Nanobody design against an Actinomycetes flavodoxin-like protein

The target, a flavodoxin-like domain-containing protein or one domain of it: MDRPDPAPDQARDRGPGARALVAHESMFGNTRLVADAVARGLERAGVSTDVVDVAEAGAVGPTVPDYDVLVVGAPTHAFSLSRASSRAQAIEQGAPLDHEERGMREWLAEVPEPPPGAHHAATFDTRVTKVRHLPGSAAVKAARILRRHHYLVEDAPRSFYVEDLQGPLVAGEVHRAEEWGAELGAAQVARGRSPRA

The starting nanobody: QVQLQESGGGLVQAGGSLRLSCAASGIIISEHYMAWYRQTPGKQRERIAIITTKGRTQYVDSVKGRFTISRDDAKNTMYLQMNSLIPEDTAVYYCNLRLYIDGDLVKFWGRGTQVTVSS

Computed backbone of the complex, before any changes:
């Protein structure tokens, strides 16, 4: 008769669990909604998660390497991460003025290189549905930047779609973002099952 | 070459008003975002007001309701009307013009004008 697998390591408290940071840029609120959903998915998988808007003063890099997983998300501007000029164009269309100078591109340039060891990251973006067949996105650009900073970006960059520049998100995208967050969390938990003493 | 010159600073009693001006040459200000910054000794320069090409404005909380940014396109001049001044408003005030070169923000600055608010 087969025994059920014992789960002594899974039943035992191993101290603080894995931690994730979800950093986002959002001009019209849609990328923030995706970031929040990803964070709910990570939490559901057992990964304690902080969410930060990169436009906020002091939401800065010295603590980023302290996280086990870094997830970054931004809207796609001209098939890439925003620049000050494209954020200014969004501001003329009603986006908040306080987002002009600082987006994900600027924030990523300020993130320190992580210390030695594996530091995992994943990237997502929001994109208008009508360009979904075209190459290039904010998530692809962010993944390239993170790899140059020596993060392990093994999950494919992920796009979440909006109906128009200002939204709304396509139906089902919030749920899809939450499920993706849970997948990222499960992968991290699997990697972290053998904590140091 | 772009030049920005502030004027209108000085000493004023608390509760008083001042109007700062920023005259621009070498550029048409109505085509650019412009801002007012201020700096107290030992602190970083702080953006306190901004105006877009379409005239949208934004202020930091400490000056909302008391300060008004505006511009006169015919005179190529930006203004800051400062009312209900308090000693905490004492600073050097800088005019700022914003350009985008290759997508990146480049800031041009005036020389600054001192505002001193006495109690």
């Amino acid at each position: 008769m087969d025994r059920p697998d014992p789960a002594p390591d899974q039943a035992r408290d191993r101290g603080p669990g894995a931690r994730a940071l979800v950093a986002h840029e959002s001009m019209f609120g849609n990328t923030r909604l995706v970031a929040d959903a990803v964070a709910r998915g990570l939490e559901r998988a057992g990964v304690s998660t902080d969410v930060v808007d990169v436009a906020e003063a002091g939401a800065v890099g010295p603590t980023v390497p302290d996280y086990d997983v870094l997830v970054v998300g931004a809207p796609t501007h001209a098939f890439s991460l925003s620049r000050a000029s494209s954020r200014a164009q969004a501001i003329e269309q009603g986006a908040p003025l306080d987002h002009e100078e600082r987006g994900m591109r600027e924030w990523l340039a300020e993130v320190p290189e992580p210390p030695p060891g594996a530091h995992h990251a994943a990237t997502f973006d929001t994109r208008v549905t009508k360009v979904r067949h075209l190459p290039g996105s904010a998530a692809v650009k962010a993944a390239r930047i993170l790899r140059r900073h020596h993060y392990l970006v093994e999950d494919a960059p992920r796009s979440f779609y909006v109906e128009d520049l200002q939204g709304p998100l396509v139906a089902g995208e919030v749920h899809r973002a939450e499920e993706w967050g849970a997948e990222l969390g499960a992968a991290q938990v699997a990697r972290g099952r053998s904590p140091r003493a | 070459q772009v030049q920005l010159q502030e004027s209108g600073g000085g000493l004023v009693q608390a509760g008083g008003s001042l109007r700062l001006s920023c005259a621009a040459s070498g550029i048409i200000i109505s085509e650019h975002y412009m801002a007012w910054y201020r700096q107290t000794p030992g602190k970083q320069r702080e953006r306190i007001a901004i105006i877009t090409t379409k005239g949208r404005t934004q202020y930091v909380d400490s000056v909302k309701g008391r300060f008004t940014i505006s511009r006169d396109d015919a005179k190529n001049t930006m203004y800051l009307q400062m009312n209900s001044l308090i000693p905490e408003d004492t600073a050097v005030y800088y005019c700022n013009l914003r350009l985008y070169i290759d997508g990146d923000l480049v800031k041009f600055w005036g020389r600054g004008t001192q505002v001193t608010v006495s109690s």

The site on the target runs from R83 through helical A84, S85, A88, I91 and E92 into a loop carrying G94, A95, L97, D98, E100 and E101, with E106 nearby. Numbering is sequential along each chain, with no antibody scheme applied. All structures here are computed, so every effect on binding is a prediction. Each variant is built on and compared with the template, the best design so far.

Y to G at position 33 with R to L at position 98: predicted binding deteriorates sharply, and no reliable pose emerges. In the template, CDR1 residue Y33 lies against target A88, I91 and E92, hydrogen bonding to E92 and the A88 backbone. R98 in CDR3 forms salt bridges with target E100 and E101. The variant gives up both a ring and a charge, and either loss could matter.

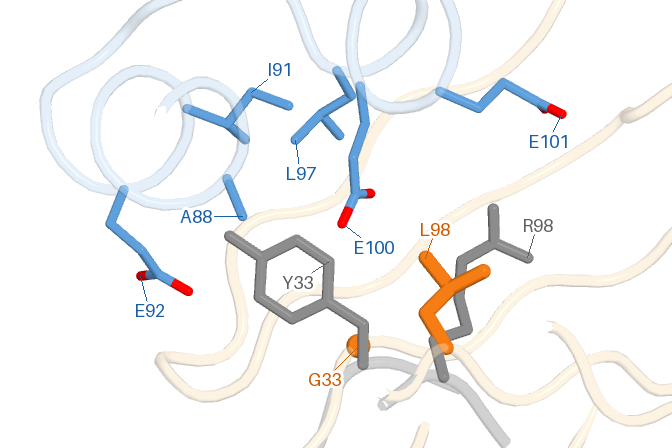
Y to G at 33 and R to L at 98 near target A88, I91, E92, E100 and E101, with old side chains gray, new ones orange and target residues blue. Each close-up shows one of several predicted models, with close polar atoms joined by dashes; the text follows the consensus of the predictions, so the two can differ.

With Y to D at position 33 alone, predicted affinity falls steeply, and the binder finds no dependable placement. Aspartate probably suits this spot poorly because it brings a negative charge toward target E92 and offers little to the nonpolar A88 and I91.

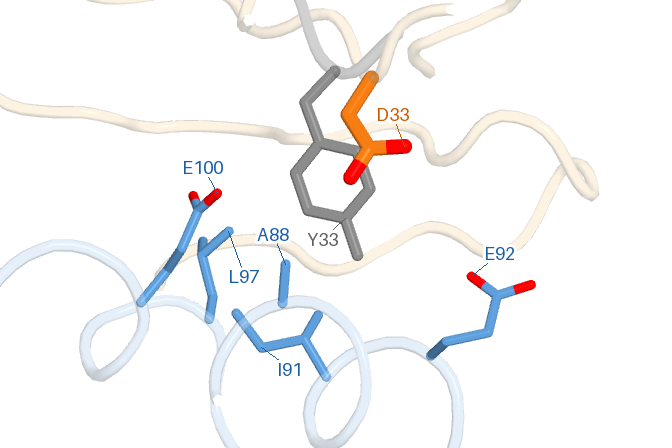
Y to D at 33, with target A88, I91, E92 and E100.

Next to the template, the variant with I to V at position 50 and Y to G at position 100 is predicted to bind far worse. Its pose is uncertain. Binder I50 in CDR2 rests on target L97, while Y100 in CDR3 covers target A84, S85 and A88 and hydrogen bonds to E100. Removing the whole ring seems more disruptive than trimming a methyl group, but the changes are not separated.

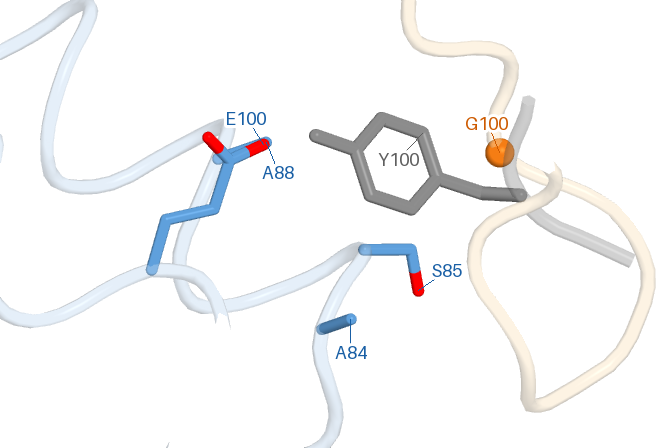
Y to G at 100, with target A84, S85, A88 and E100.

R to Y at position 98 with L to P at position 105: modeled binding weakens greatly, with no convincing pose. Tyrosine cannot replace the binder's salt bridges to target E100 and E101. Proline replaces a CDR3 leucine that leans on target E101, and it may also distort the loop.

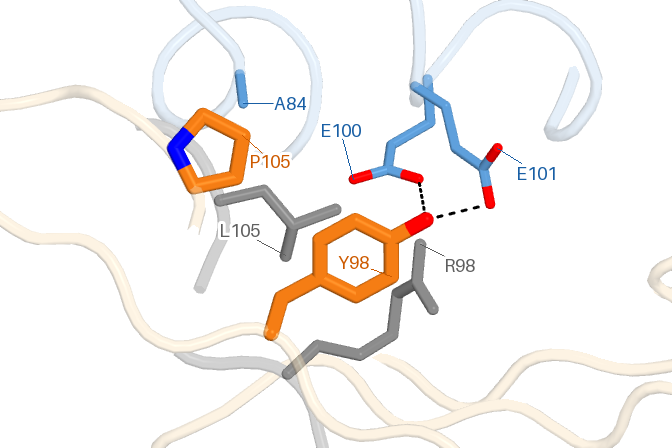
R to Y at 98 and L to P at 105, with target A84, E100 and E101.

For G to Y at position 103, expected affinity drops a long way, and the complex cannot be modeled with confidence. This CDR3 glycine makes backbone-to-backbone hydrogen bonds with target A84 and S85. Such a close approach may leave little room for a side chain, or need a backbone shape that favors glycine.

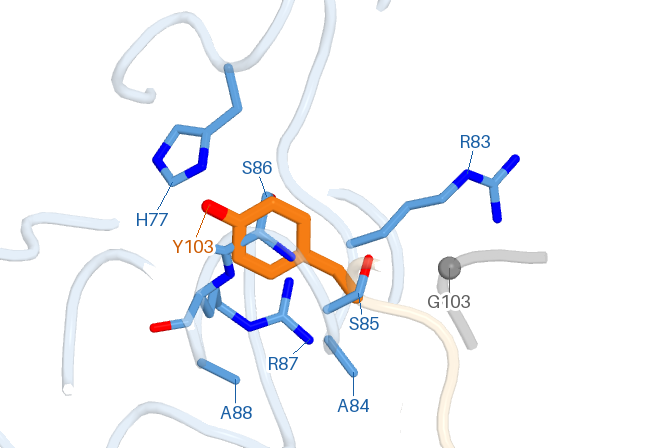
G to Y at 103, laid onto the template's pose, with target R83, A84, S85 and A88.

The variant with L to R at position 99 is predicted to bind better than the template. Neither side chain at this CDR3 position touches the target consistently, although binder Q58 gains a hydrogen bond to target D98. Added positive charge might suit the acidic site, but the contacts offer no direct explanation. R99 joins the template.

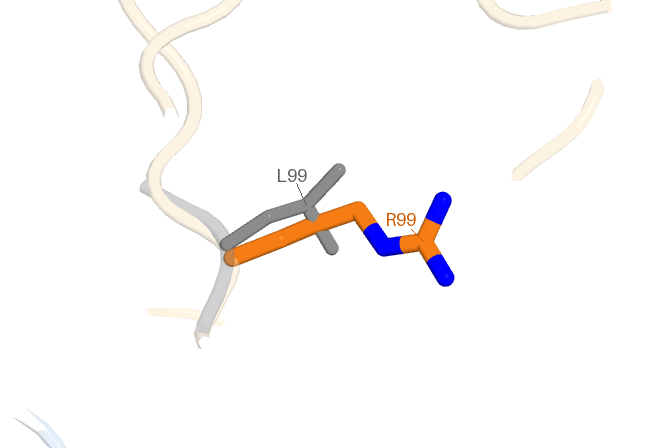
L to R at 99, with no target residue close enough to draw.

T to I at position 57 with Q to G at position 58: predicted binding improves. Position 57 in CDR2 only grazes target L97 before and after, while glycine at 58 gives up the bond to target D98 and most of the contact with L97. Meanwhile, binder T52 and the backbone of T53 gain hydrogen bonds to target E92. CDR2 may be settling more favorably, though neither change can be credited alone. Both are carried forward.

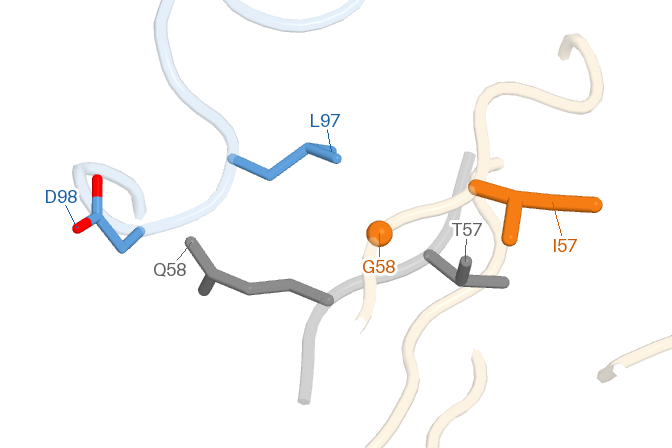
T to I at 57 and Q to G at 58, with target L97 and D98.

With I to Y at position 50 and L to F at position 105, computed affinity decreases heavily, and no trustworthy pose remains. Binder I50 now lightly touches target L97 and E100, and L105 rests on E101. Either new ring could crowd a space that accommodates a branched aliphatic side chain.

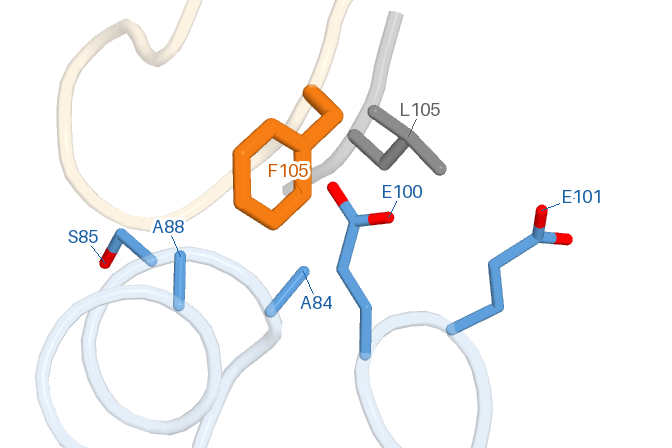
L to F at 105, laid onto the template's pose, with target A84, E100 and E101.

Against the template, the variant with T to Y at position 52 and R to Q at position 56 is expected to bind much worse. In CDR2, Y52 packs against target I91, E92 and L97 but loses the threonine's hydrogen bond to E92. Binder R56 bonds to the backbones of target I91 and A95 and lies along G94 and L97, whereas Q56 merely rests on E92. Binder Y33 also loses its bond to target A88, and T53 its bonds to E92. The new packing apparently cannot make up for this polar network.

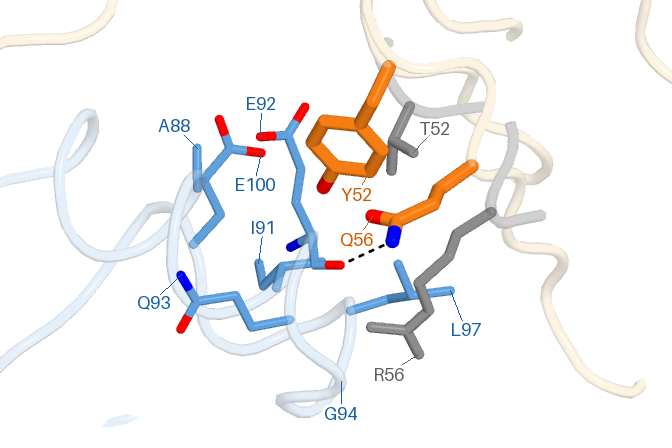
T to Y at 52 and R to Q at 56, with target I91, E92, G94 and L97.

T to V at position 52 alone: predicted binding deteriorates. Valine has nearly the shape of threonine and still touches target E92, but it cannot hydrogen bond to it. This points to the hydroxyl as the useful feature, and fits the loss of the same bond with tyrosine.

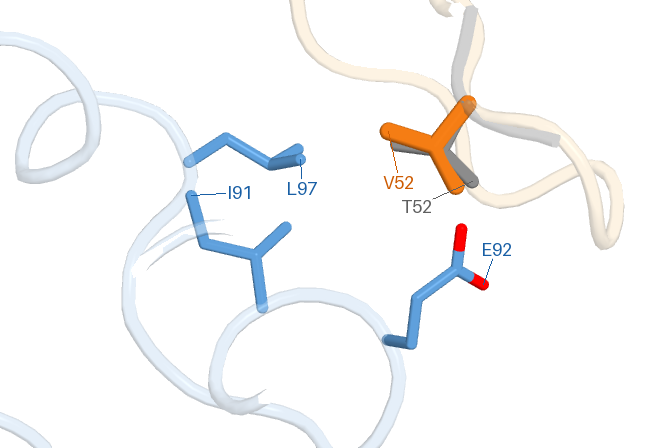
T to V at 52, with target I91, E92 and L97.

For Y to L at position 33 with T to I at position 53, predicted affinity increases. Binder L33 only brushes target A88, E92 and E100, giving up the tyrosine's packing and hydrogen bonds. I53 in CDR2 keeps the backbone bond to target E92 and loses the side-chain one. These thinner contacts do not explain the gain, but they suggest that neither hydroxyl is essential. Both changes enter the template.

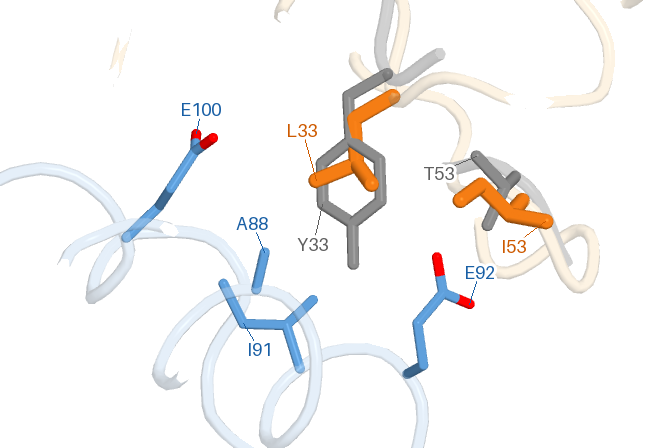
Y to L at 33 and T to I at 53, with target A88, I91, E92 and E100.

The variant with R to D at position 56 and Y to F at position 100 is modeled as binding far worse than the template, without a settled pose. Aspartate cannot donate the arginine's hydrogen bonds to the backbones of target I91 and A95, and it adds negative charge near an acidic surface. Phenylalanine keeps the ring but lacks the hydroxyl that bonds to target E100. Their separate costs are unknown.

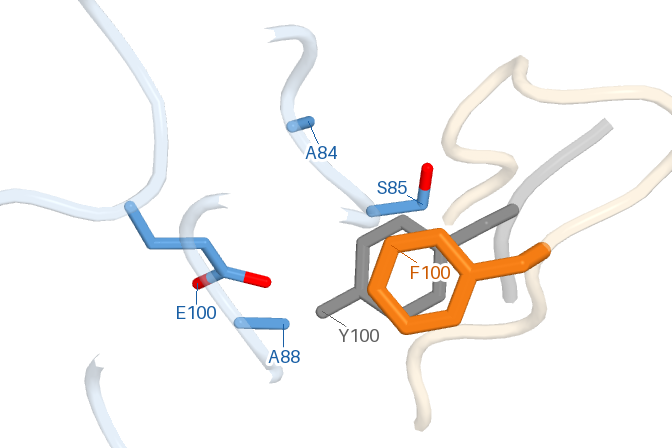
Y to F at 100, laid onto the template's pose, with target A84, S85, A88 and E100.

L to W at position 33: predicted binding holds about steady. Tryptophan packs against target A88, I91, E92 and E100 and hydrogen bonds to E92. Binder R47, in the framework, gains a salt bridge to target E101 but loses its bond to the L97 backbone, and binder I50 loses its packing on L97. The gains and losses may cancel, and the template keeps L33.

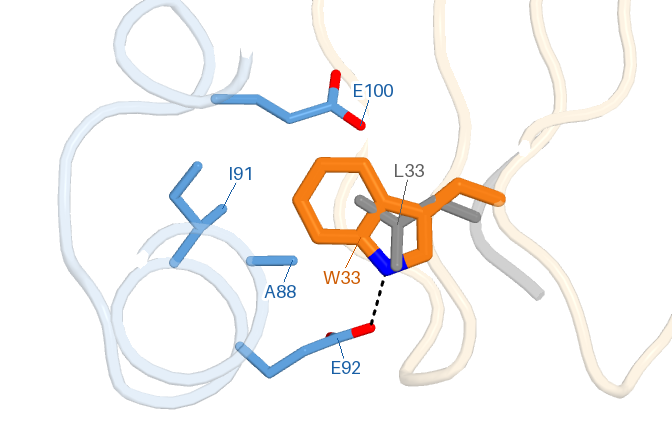
L to W at 33, with target A88, I91, E92 and E100.

With Y to M at position 100 and D to I at position 104, expected affinity falls sharply, and the pose becomes unreliable. Methionine has neither the ring that covers target A84, S85 and A88 nor the hydroxyl for E100. Isoleucine removes a CDR3 charge close to the similarly charged target E106, but it also removes the salt bridge to R83. Any relief from repulsion seems to be outweighed.

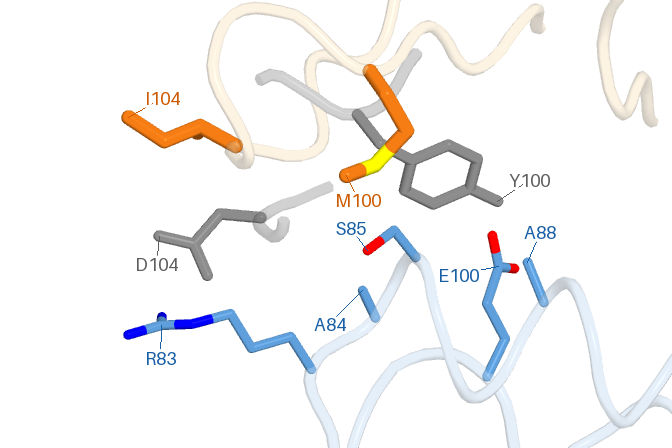
Y to M at 100 and D to I at 104, laid onto the template's pose, with target R83, A84, S85, A88 and E100.

Next to the template, the variant with K to N at position 107 is predicted to bind worse. This CDR3 lysine forms a salt bridge with target E101, while the shorter, neutral asparagine makes no lasting contact. The lost charge pair is the likely cause.

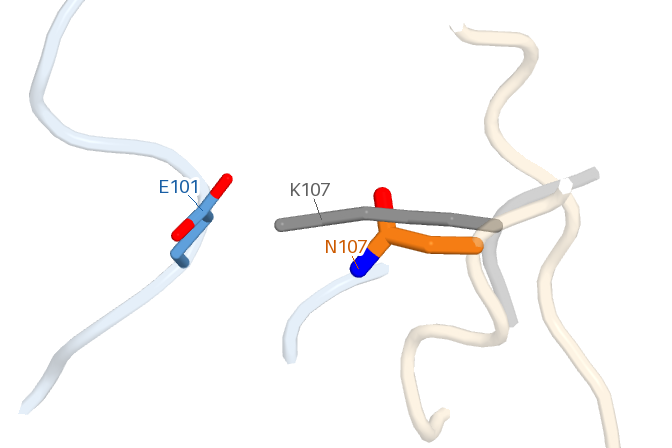
K to N at 107, with target E101.

G to S at position 103 with L to I at position 105: computed binding deteriorates greatly. Binder S103 hydrogen bonds to target R83 in place of the backbone pairing with A84 and S85, and binder D102 takes up a backbone bond to S85. I105 touches target A84 as well as E101, and binder I53 gains packing on E92. However, binder Y100 loses its hydrogen bond to target E100, R98 its packing on E100, and D104 its salt bridge to R83. CDR3 appears to shift, consistent with a need for glycine at 103, though I105 may contribute.

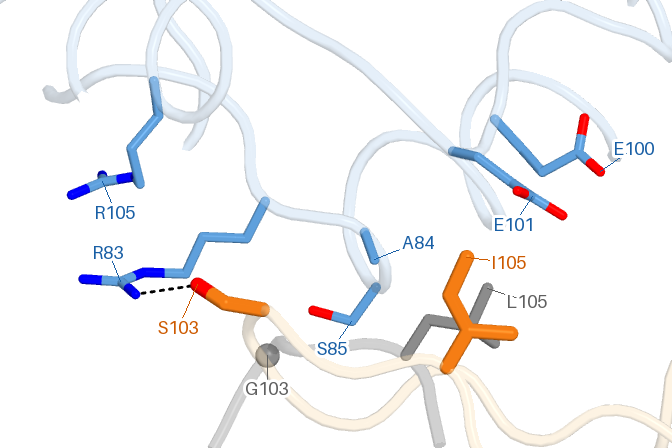
G to S at 103 and L to I at 105, with target R83, A84, S85, E100 and E101.

For R to L at position 98 with L to W at position 105, predicted affinity decreases steeply, and no credible pose is found. Leucine cannot form the binder's salt bridges to target E100 and E101, and tryptophan may be too bulky beside E101. Neither position is ever changed alone, so the loss cannot be divided between them.

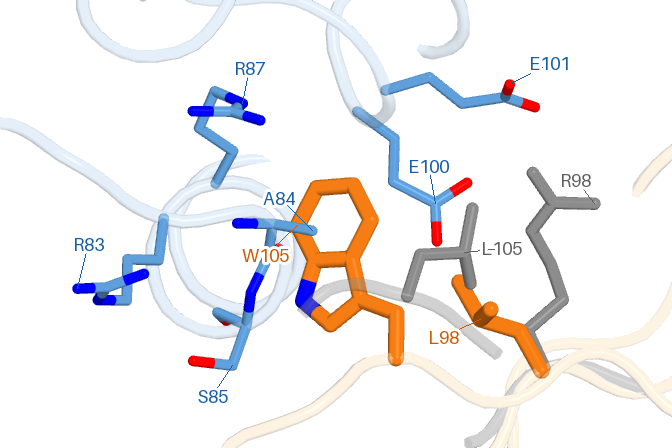
R to L at 98 and L to W at 105, laid onto the template's pose, with target A84, E100 and E101.

The best design overall carries Y to L at 33, T to I at 53, T to I at 57, Q to G at 58 and L to R at 99. It is predicted to bind far better than the starting nanobody, with a confidently modeled interface.

Its sequence: QVQLQESGGGLVQAGGSLRLSCAASGIIISEHLMAWYRQTPGKQRERIAIITIKGRIGYVDSVKGRFTISRDDAKNTMYLQMNSLIPEDTAVYYCNLRRYIDGDLVKFWGRGTQVTVSS

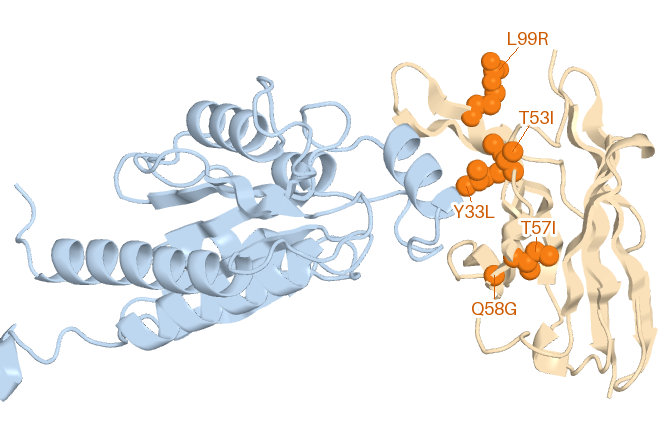
The final complex, with the target pale blue, the binder pale orange and side chains that differ from the start as orange spheres.

The predictions favor a binder that meets target E100 and E101 with positive charges, supplied here by R47, R98 and K107. In CDR3 they favor glycine at 103 for backbone pairing with target A84 and S85, tyrosine at 100 to cover the helix and bond to E100, aspartate at 104 opposite R83, and leucine at 105 against E101. In CDR2 they favor a small hydroxyl side chain at 52 for target E92, which the backbones of binder I53 and K54 also engage, and arginine at 56 to reach the backbones of target I91 and A95. Binder I50 supplies packing on target L97. The evidence is clearest at 52, 103 and 107, which are tested singly, while the other preferences rest on paired changes or on contacts alone.

The modeled gains come at binder positions 33, 53, 57, 58 and 99, with the main charge pairs left in place, and position 33 accepts leucine or tryptophan about equally. The predictions argue against aspartate at 33, a side chain at 103, removing the hydroxyl at 52 or the charges facing target E100 and E101, and adding bulk or contacts at the expense of the CDR2 and CDR3 hydrogen bonds.